# Antibody variants against phospholipase A2 OS2

The target is phospholipase A2 OS2 from Oxyuranus scutellatus scutellatus.

Target sequence: NLAQFGFMIRCANGGSRSPLDYTDYGCYCGKGGRGTPVDDLDRCCQVHDECYGEAEKRLGCSPFVTLYSWKCYGKAPSCNTKTDCQRFVCNCDAKAAECFARSPYQKKNWNINTKARCK

Starting antibody Fv, with its heavy chain (HC) and light chain (LC) each numbered sequentially: VH: QVQLVQSGAEVKKPGSSVKVSCKASGGIFSDDTISWVRQAPGQGLEYLGYILPKYGYANYNEKFKGRVTITADKSTSTAYMELSSLRSEDTAVYYCARELLGRRLLFLSLAVWGQGTMVTVSS VL: DVVMTQSPLSLPVTLGQPASISCRSSQSDPSELPFIVLNWFQQRPGQSPRRLIYKFSIRDSGVPDRFSGSGSGTDFTLKISRVEAEDVGVYYCMQVLLTTATFGQGTKLEIK

Predicted starting complex, target first:
């Protein structure tokens, strides 16, 4: 679920950046969106949104509220769950958390005017 | 333009139920989060719970111990809050609130509020 | 079982003077503290509540810049640099921890 995703983000970055920093970033992070992603981090969020969309359409899952089983090995989130929905959503979140960790964070892209810039 | 319009005031007897409606306009209702909050006369705000209309998933404040039910009808863009086994202390203004369009925060912020619905419980 | 404690509960202020409202969370689990989000609301007499500040310090659209929010961990503050007559009302903080929301008891601001 979304709470577990927040902990995965912390796992992947070793606690160096609060998961709250990703709740209103660019065109896609912390919100569903449109337009061209503003940077690599925003593209991680776009891909995550698409992953959630596939879970909903193809499997009928509820990604925001799907509770899965996972562990943090060093800085590597690892899914250890068995159902189709749990595994799919957990993998969406794990991939996004690792993508966030390797992508530069640009403060200028926090809380942007999405109506003007995300077309 | 994001707006919430609630149903009118209600007078109820103890032991009965009340169902308050909250019609959303603007934005995409199925992508939103609709919260319910109440305020007894002269008292503070009390959070009741929320619904995610996209999933039909509701979450509730434990204090209400199964007396509250929150539902949504995507075809009419309307959320409902039903409170059962009413007591005089349930007399309050009941508000719905929602998030802004295009900002689906991981955490609740109650960006836009309805006008409130007075529910009076008296014998 | 989080309690949000506001101080003061009643705040008489002279027009044009500053006002400060504090809000403290009873949350004690260190692993959850980084996930706390704090919002501030204003309720003018006879009106619905209105969001003023979200995510600690971000002012909502149309909120005058004399309002500011600050704080971290479990201690948060709403400041009004110069109180105006239209600022009369009750102010609430609200903690959100993941999907759980809890209001403070409110601070009634009055002009003396």

All structures and outcomes here are computed rather than measured, and each ranking reflects how a predicted interface is rated.

## 1. LC V37L

What happens when LC Val37, in CDR-L1, grows into leucine? The variant ranks about level with the reference, the best design so far, which for now is the start. Both side chains rest against Leu20 in a target helix, and the extra carbon finds no new partner. Valine stays.

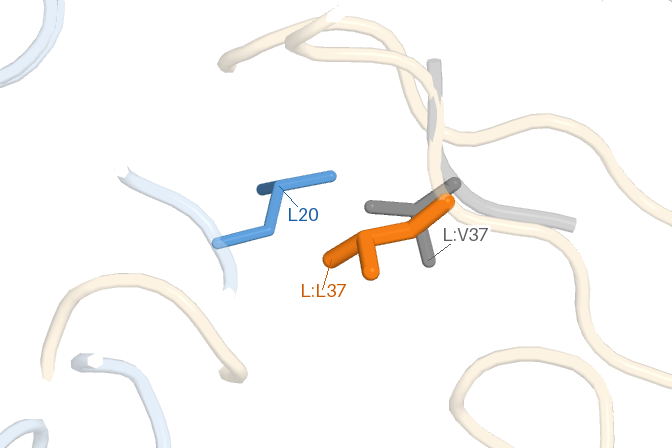
LC V37L beside target Leu20, with the old side chain gray, the new one orange and the target in blue. Throughout, dashed lines are the polar contacts of just the one model drawn; the discussion ignores those that don't recur across predictions.

## 2. HC Y55K

Can lysine stand in for HC Tyr55 in CDR-H2? This variant ranks far lower, and tyrosine is kept. Tyrosine hydrogen-bonds to target Glu56 and lies against it and the loop residues Ser62, Pro63 and Phe64. Lysine could in principle pair with the glutamate, but its complex cannot be placed reliably. The loss of the broad ring is a plausible cause.

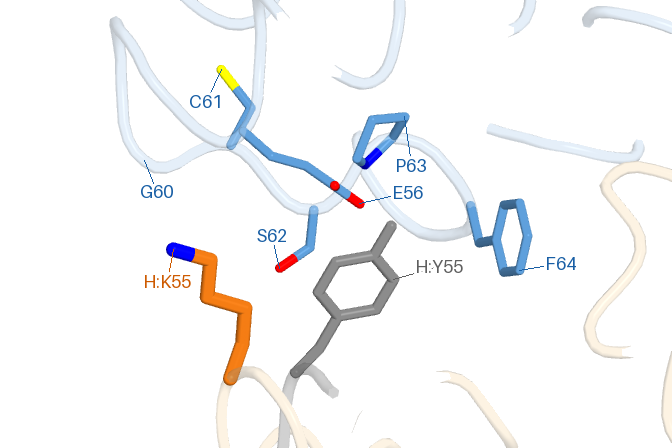
HC Y55K with target Glu56 and the stretch from Gly60 to Phe64.

## 3. HC R104I

How does the design respond when HC Arg104, in CDR-H3, becomes isoleucine? It ranks higher and becomes the reference. Arginine only grazes target Gly30, Lys31 and Gly32, whereas isoleucine settles among Phe5, Ile9, Tyr22, Thr23, Gly30 and Phe100. This largely nonpolar surface probably suits a branched hydrocarbon better than a charge.

Other contacts shift too. HC Leu101 meets target Phe64, and HC Arg103 forms a backbone-to-backbone hydrogen bond with target Gly30. Meanwhile, HC Tyr55 loses its packing against target Glu56, and LC Lys55 its bond to the backbone of target Thr23.

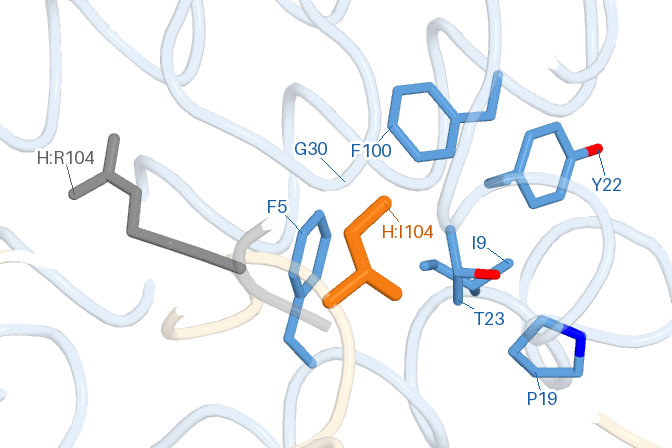
HC R104I, with the old binder laid onto the new pose, among target Phe5, Ile9, Tyr22, Thr23 and Phe100.

## 4. LC F56N

What comes of trading LC Phe56, in CDR-L2, for a small, polar asparagine? The ranking hardly moves, so phenylalanine remains. The ring leans on target Leu20, which asparagine scarcely reaches. Elsewhere, LC Lys55 engages target Thr23 more closely, while HC Arg103 loses a salt bridge to target Asp49, among other shifts. Either the ring adds little or these changes offset its loss.

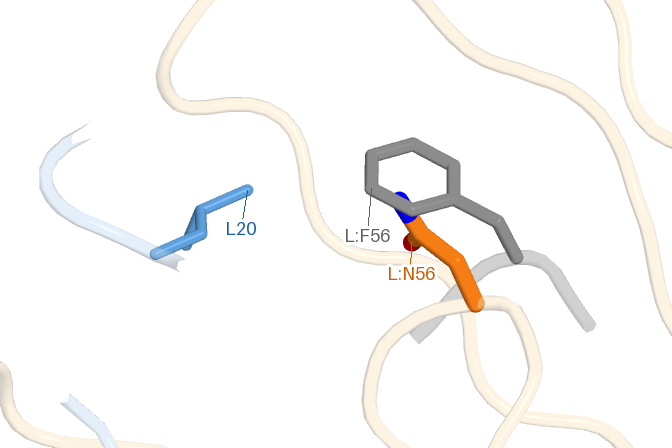
LC F56N next to target Leu20.

## 5. HC K54D

What if the charge of HC Lys54, in CDR-H2, is reversed with aspartate? The design ranks far lower, and the edit is dropped. Lysine makes a salt bridge with target Glu56. With aspartate, the prediction is too uncertain to read contacts from, but replacing an attractive pair with two negative charges is a likely explanation.

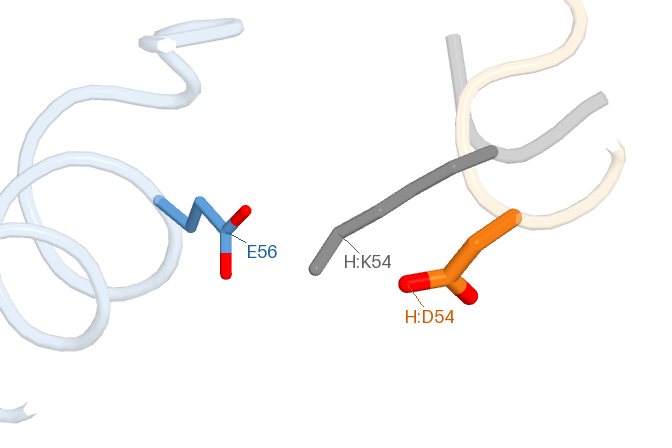
HC K54D with target Glu56.

## 6. HC Y55R

How does arginine fare in place of HC Tyr55? It ranks far lower, leaving the reference unchanged. Tyrosine bonds to target Glu56 and covers Ser62, Pro63 and Phe64, while the arginine variant has no dependable binding geometry. Together with step 2, this suggests that a positive charge cannot replace the ring and its hydroxyl, even beside an acidic residue.

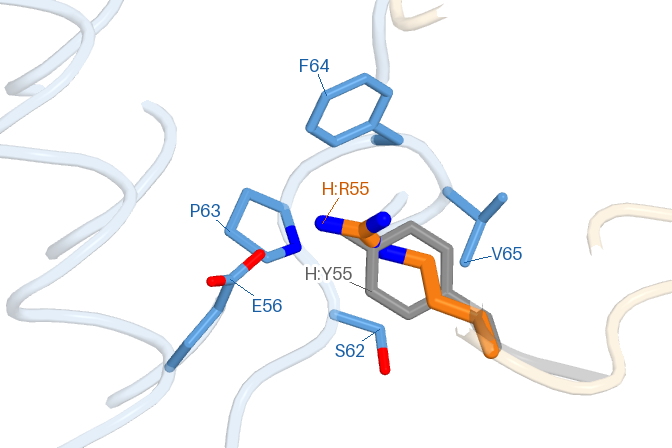
HC Y55R, laid onto the earlier design's pose, with target Glu56 and Ser62 through Val65.

## 7. LC F56W

What does a larger ring do when LC Phe56 becomes tryptophan? The variant ranks lower and is set aside. Both rings touch target Leu20. LC Lys55 regains its bond to the target Thr23 backbone, but HC Leu106 parts from target Leu2 and LC Pro34 from target Arg10. Since the smaller asparagine is tolerated, the added bulk may be nudging other loops out of place.

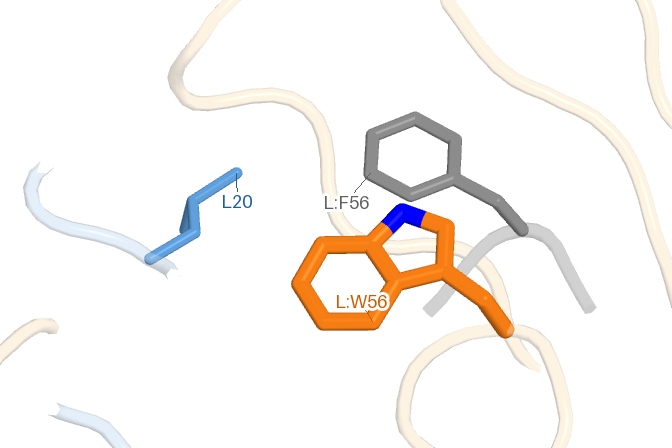
LC F56W beside target Leu20.

## 8. HC G102N

What follows when HC Gly102, in CDR-H3, acquires an asparagine side chain? The result ranks higher and is the new reference. Glycine only skims target Leu2, Gly30 and Phe64. Asparagine sits against Gly30 and hydrogen-bonds to the backbone of target Thr23. A short amide is well suited to exposed backbone, and this seems to outweigh the contacts that HC Arg103 loses with target Lys31 and HC Ile104 with target Ile9 and Gly30.

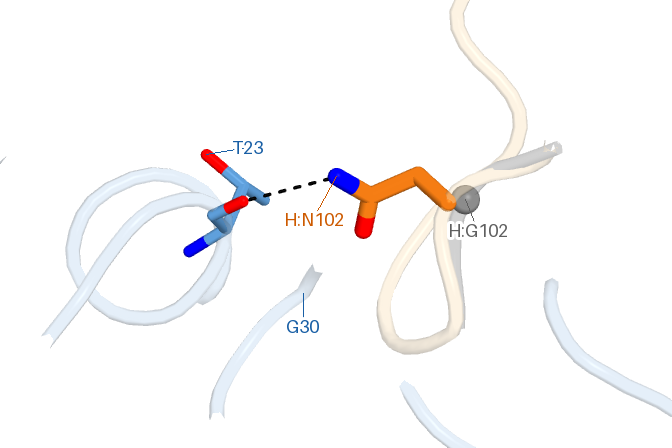
HC G102N with target Thr23 and Gly30.

## 9. LC K55Q

Can neutral glutamine take over from LC Lys55 in CDR-L2? It ranks lower, so lysine stays. Lysine donates a hydrogen bond to target Thr23, while the shorter glutamine merely brushes Leu20, Thr23 and Trp110. The missing bond may contribute to the drop, which a new backbone hydrogen bond between LC Ser31 and target Arg10 does not prevent.

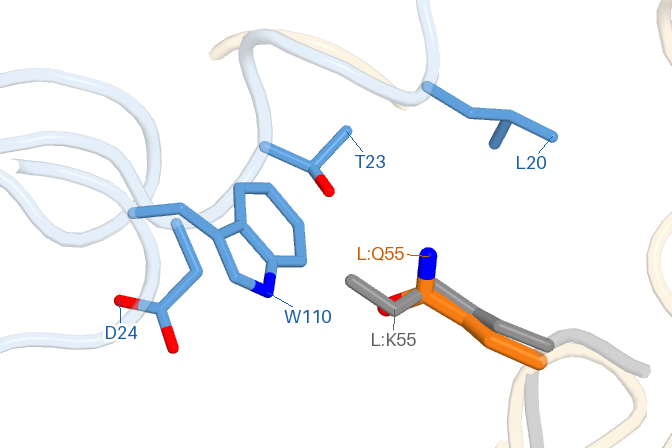
LC K55Q near target Leu20, Thr23, Asp24 and Trp110.

## 10. HC K54R

Does it matter if HC Lys54 becomes arginine, with the same charge? The design ranks higher, and the edit is carried forward. Arginine preserves the salt bridge to target Glu56 and also lies against Phe64. Read alongside step 5, the position appears to need a positive charge, with arginine's broad, flat end offering extra surface for contact.

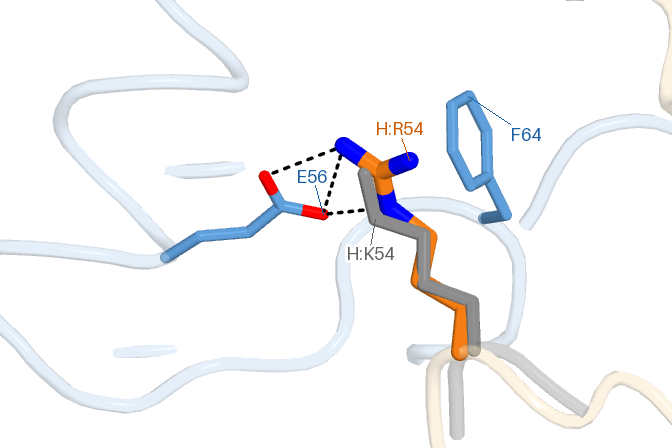
HC K54R with target Glu56 and Phe64.

## 11. LC P34E

What is the effect of glutamate in place of LC Pro34 in CDR-L1? The rank is essentially unchanged, and proline is retained. Proline rests against target Arg10, and glutamate turns that contact into a salt bridge. However, LC Phe35 loses touch with Arg10, HC Phe107 leaves target Leu20, and LC Lys55 gives up its bond to target Thr23. The gains and losses may simply cancel.

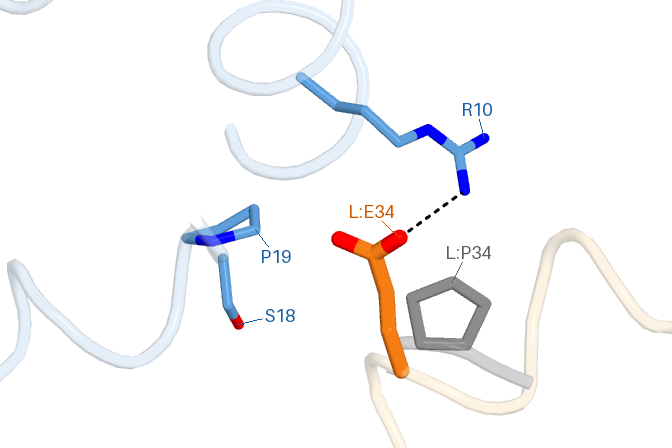
LC P34E near target Arg10, Ser18 and Pro19.

## 12. LC K55Y

How does tyrosine compare with LC Lys55? It ranks lower and is not adopted. The hydrogen bond to target Thr23 gives way to ring contact with Leu20, and HC Ile104 slips off target Phe5. Both replacements point to a preference for lysine. Yet step 11 loses the same bond at no net cost, so charge or shape may also matter.

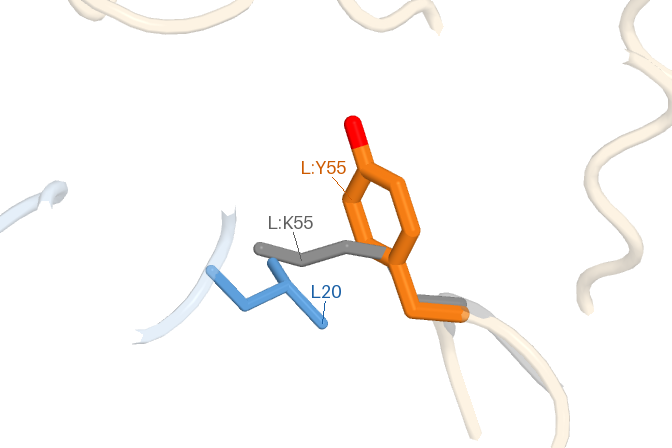
LC K55Y beside target Leu20, with the old binder laid onto the new pose.

## 13. HC Y57H

What changes when HC Tyr57, in CDR-H2, becomes histidine? The two designs rank about equally, and the reference stands. The smaller, more polar ring meets target Val65 just as tyrosine does, suggesting that this loop contact is not specific to tyrosine.

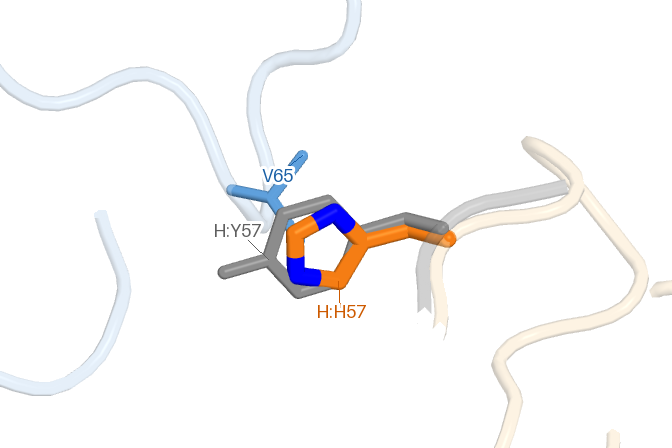
HC Y57H next to target Val65.

## 14. HC Y57A

And if HC Tyr57 is cut back to alanine? The ranking again holds steady, and the edit is not kept. Even a methyl group reaches target Val65, so the contact probably depends on the part of the side chain nearest the backbone.

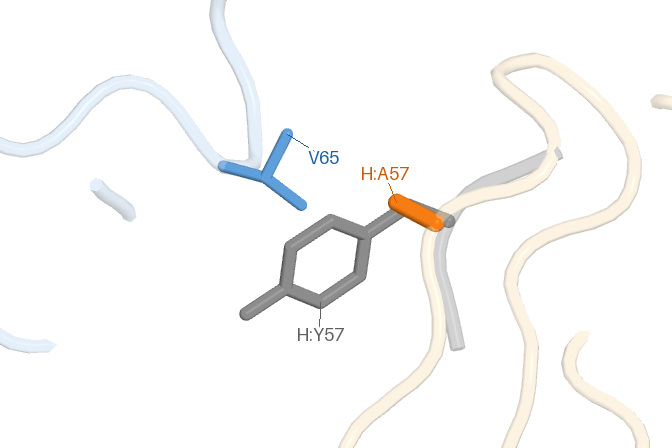
HC Y57A next to target Val65.

## 15. HC Y57F

Where does phenylalanine, which removes only the hydroxyl of HC Tyr57, leave the design? It ranks alongside the reference, which keeps its tyrosine. Contact with target Val65 persists. Unlike HC position 55, this site seems indifferent to every replacement tried.

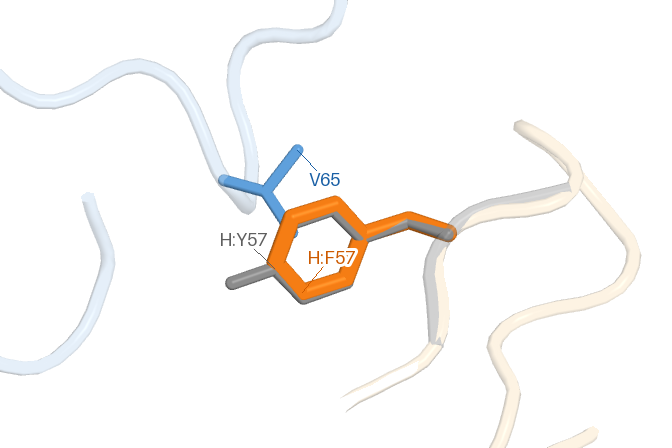
HC Y57F next to target Val65.

## 16. LC S31Y

What happens when LC Ser31, in CDR-L1, is enlarged to tyrosine? The variant ranks about the same, so serine stays. Serine hardly reaches target Phe7, whereas tyrosine lies against Phe7 and Arg10 and adds a backbone hydrogen bond with Arg10. The contacts do not explain why this brings no gain.

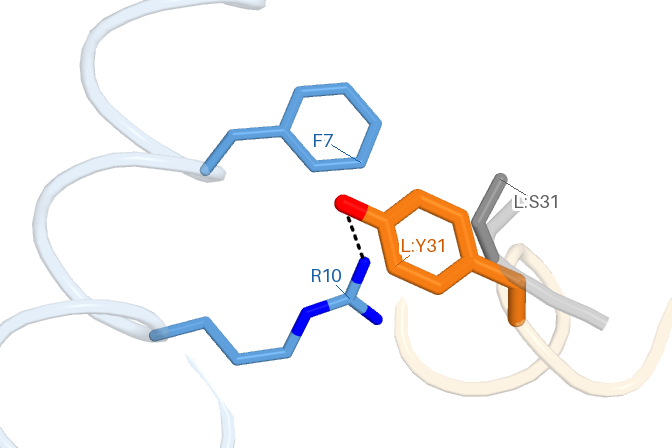
LC S31Y with target Phe7 and Arg10.

## 17. HC F107L

How does the design fare with leucine replacing HC Phe107 in CDR-H3? It ranks higher and becomes the reference. Phenylalanine touches target Leu20 and Thr23, while leucine keeps only Thr23, and HC Ile104 loses contact with target Phe5. These losses do not account for the improvement, though a smaller side chain might let the loop sit more comfortably.

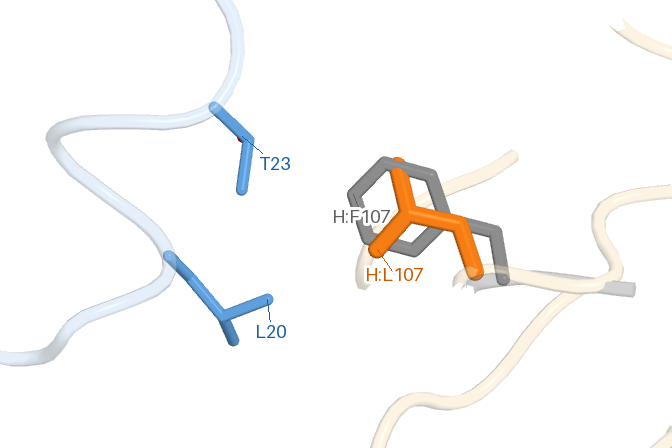
HC F107L with target Leu20 and Thr23.

## The resulting design and what the target wants

The best design overall carries HC R104I, G102N, K54R and F107L, with the light chain unchanged. It ranks far higher than the start, and its interface is predicted with confidence.

Final sequence: VH: QVQLVQSGAEVKKPGSSVKVSCKASGGIFSDDTISWVRQAPGQGLEYLGYILPRYGYANYNEKFKGRVTITADKSTSTAYMELSSLRSEDTAVYYCARELLNRILLLLSLAVWGQGTMVTVSS VL: DVVMTQSPLSLPVTLGQPASISCRSSQSDPSELPFIVLNWFQQRPGQSPRRLIYKFSIRDSGVPDRFSGSGSGTDFTLKISRVEAEDVGVYYCMQVLLTTATFGQGTKLEIK

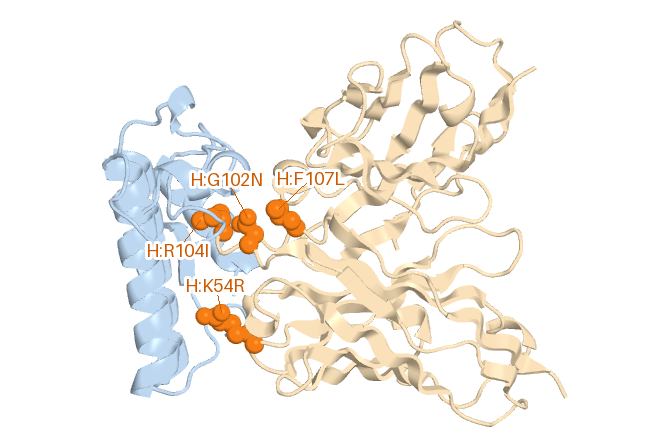
The whole final complex, with the target pale blue, the binder pale orange and the side chains that differ from the start as orange spheres.

In CDR-H2, the predictions favor a positive residue at HC 54, preferably arginine, and tyrosine at HC 55. Together they engage target Glu56 and the loop around Phe64. In CDR-H3, they favor nonpolar isoleucine at HC 104 against target Tyr22, Thr23 and Phe100, asparagine at HC 102 to bond with the Thr23 backbone, and leucine over phenylalanine at HC 107.

On the light chain, they favor lysine at LC 55, beside target Thr23. LC Phe35, LC Leu98 and HC Leu105 add nonpolar contacts with the target's helices, though no step tests them. HC 57 and LC 31, 34 and 37 tolerate the edits tried without benefiting.

The predictions argue against a negative charge at HC 54, a basic residue at HC 55, glutamine or tyrosine at LC 55, and the bulk of tryptophan at LC 56. Extra contacts alone are a poor guide here, and matching each side chain's chemistry and size to its patch of the target appears to matter more.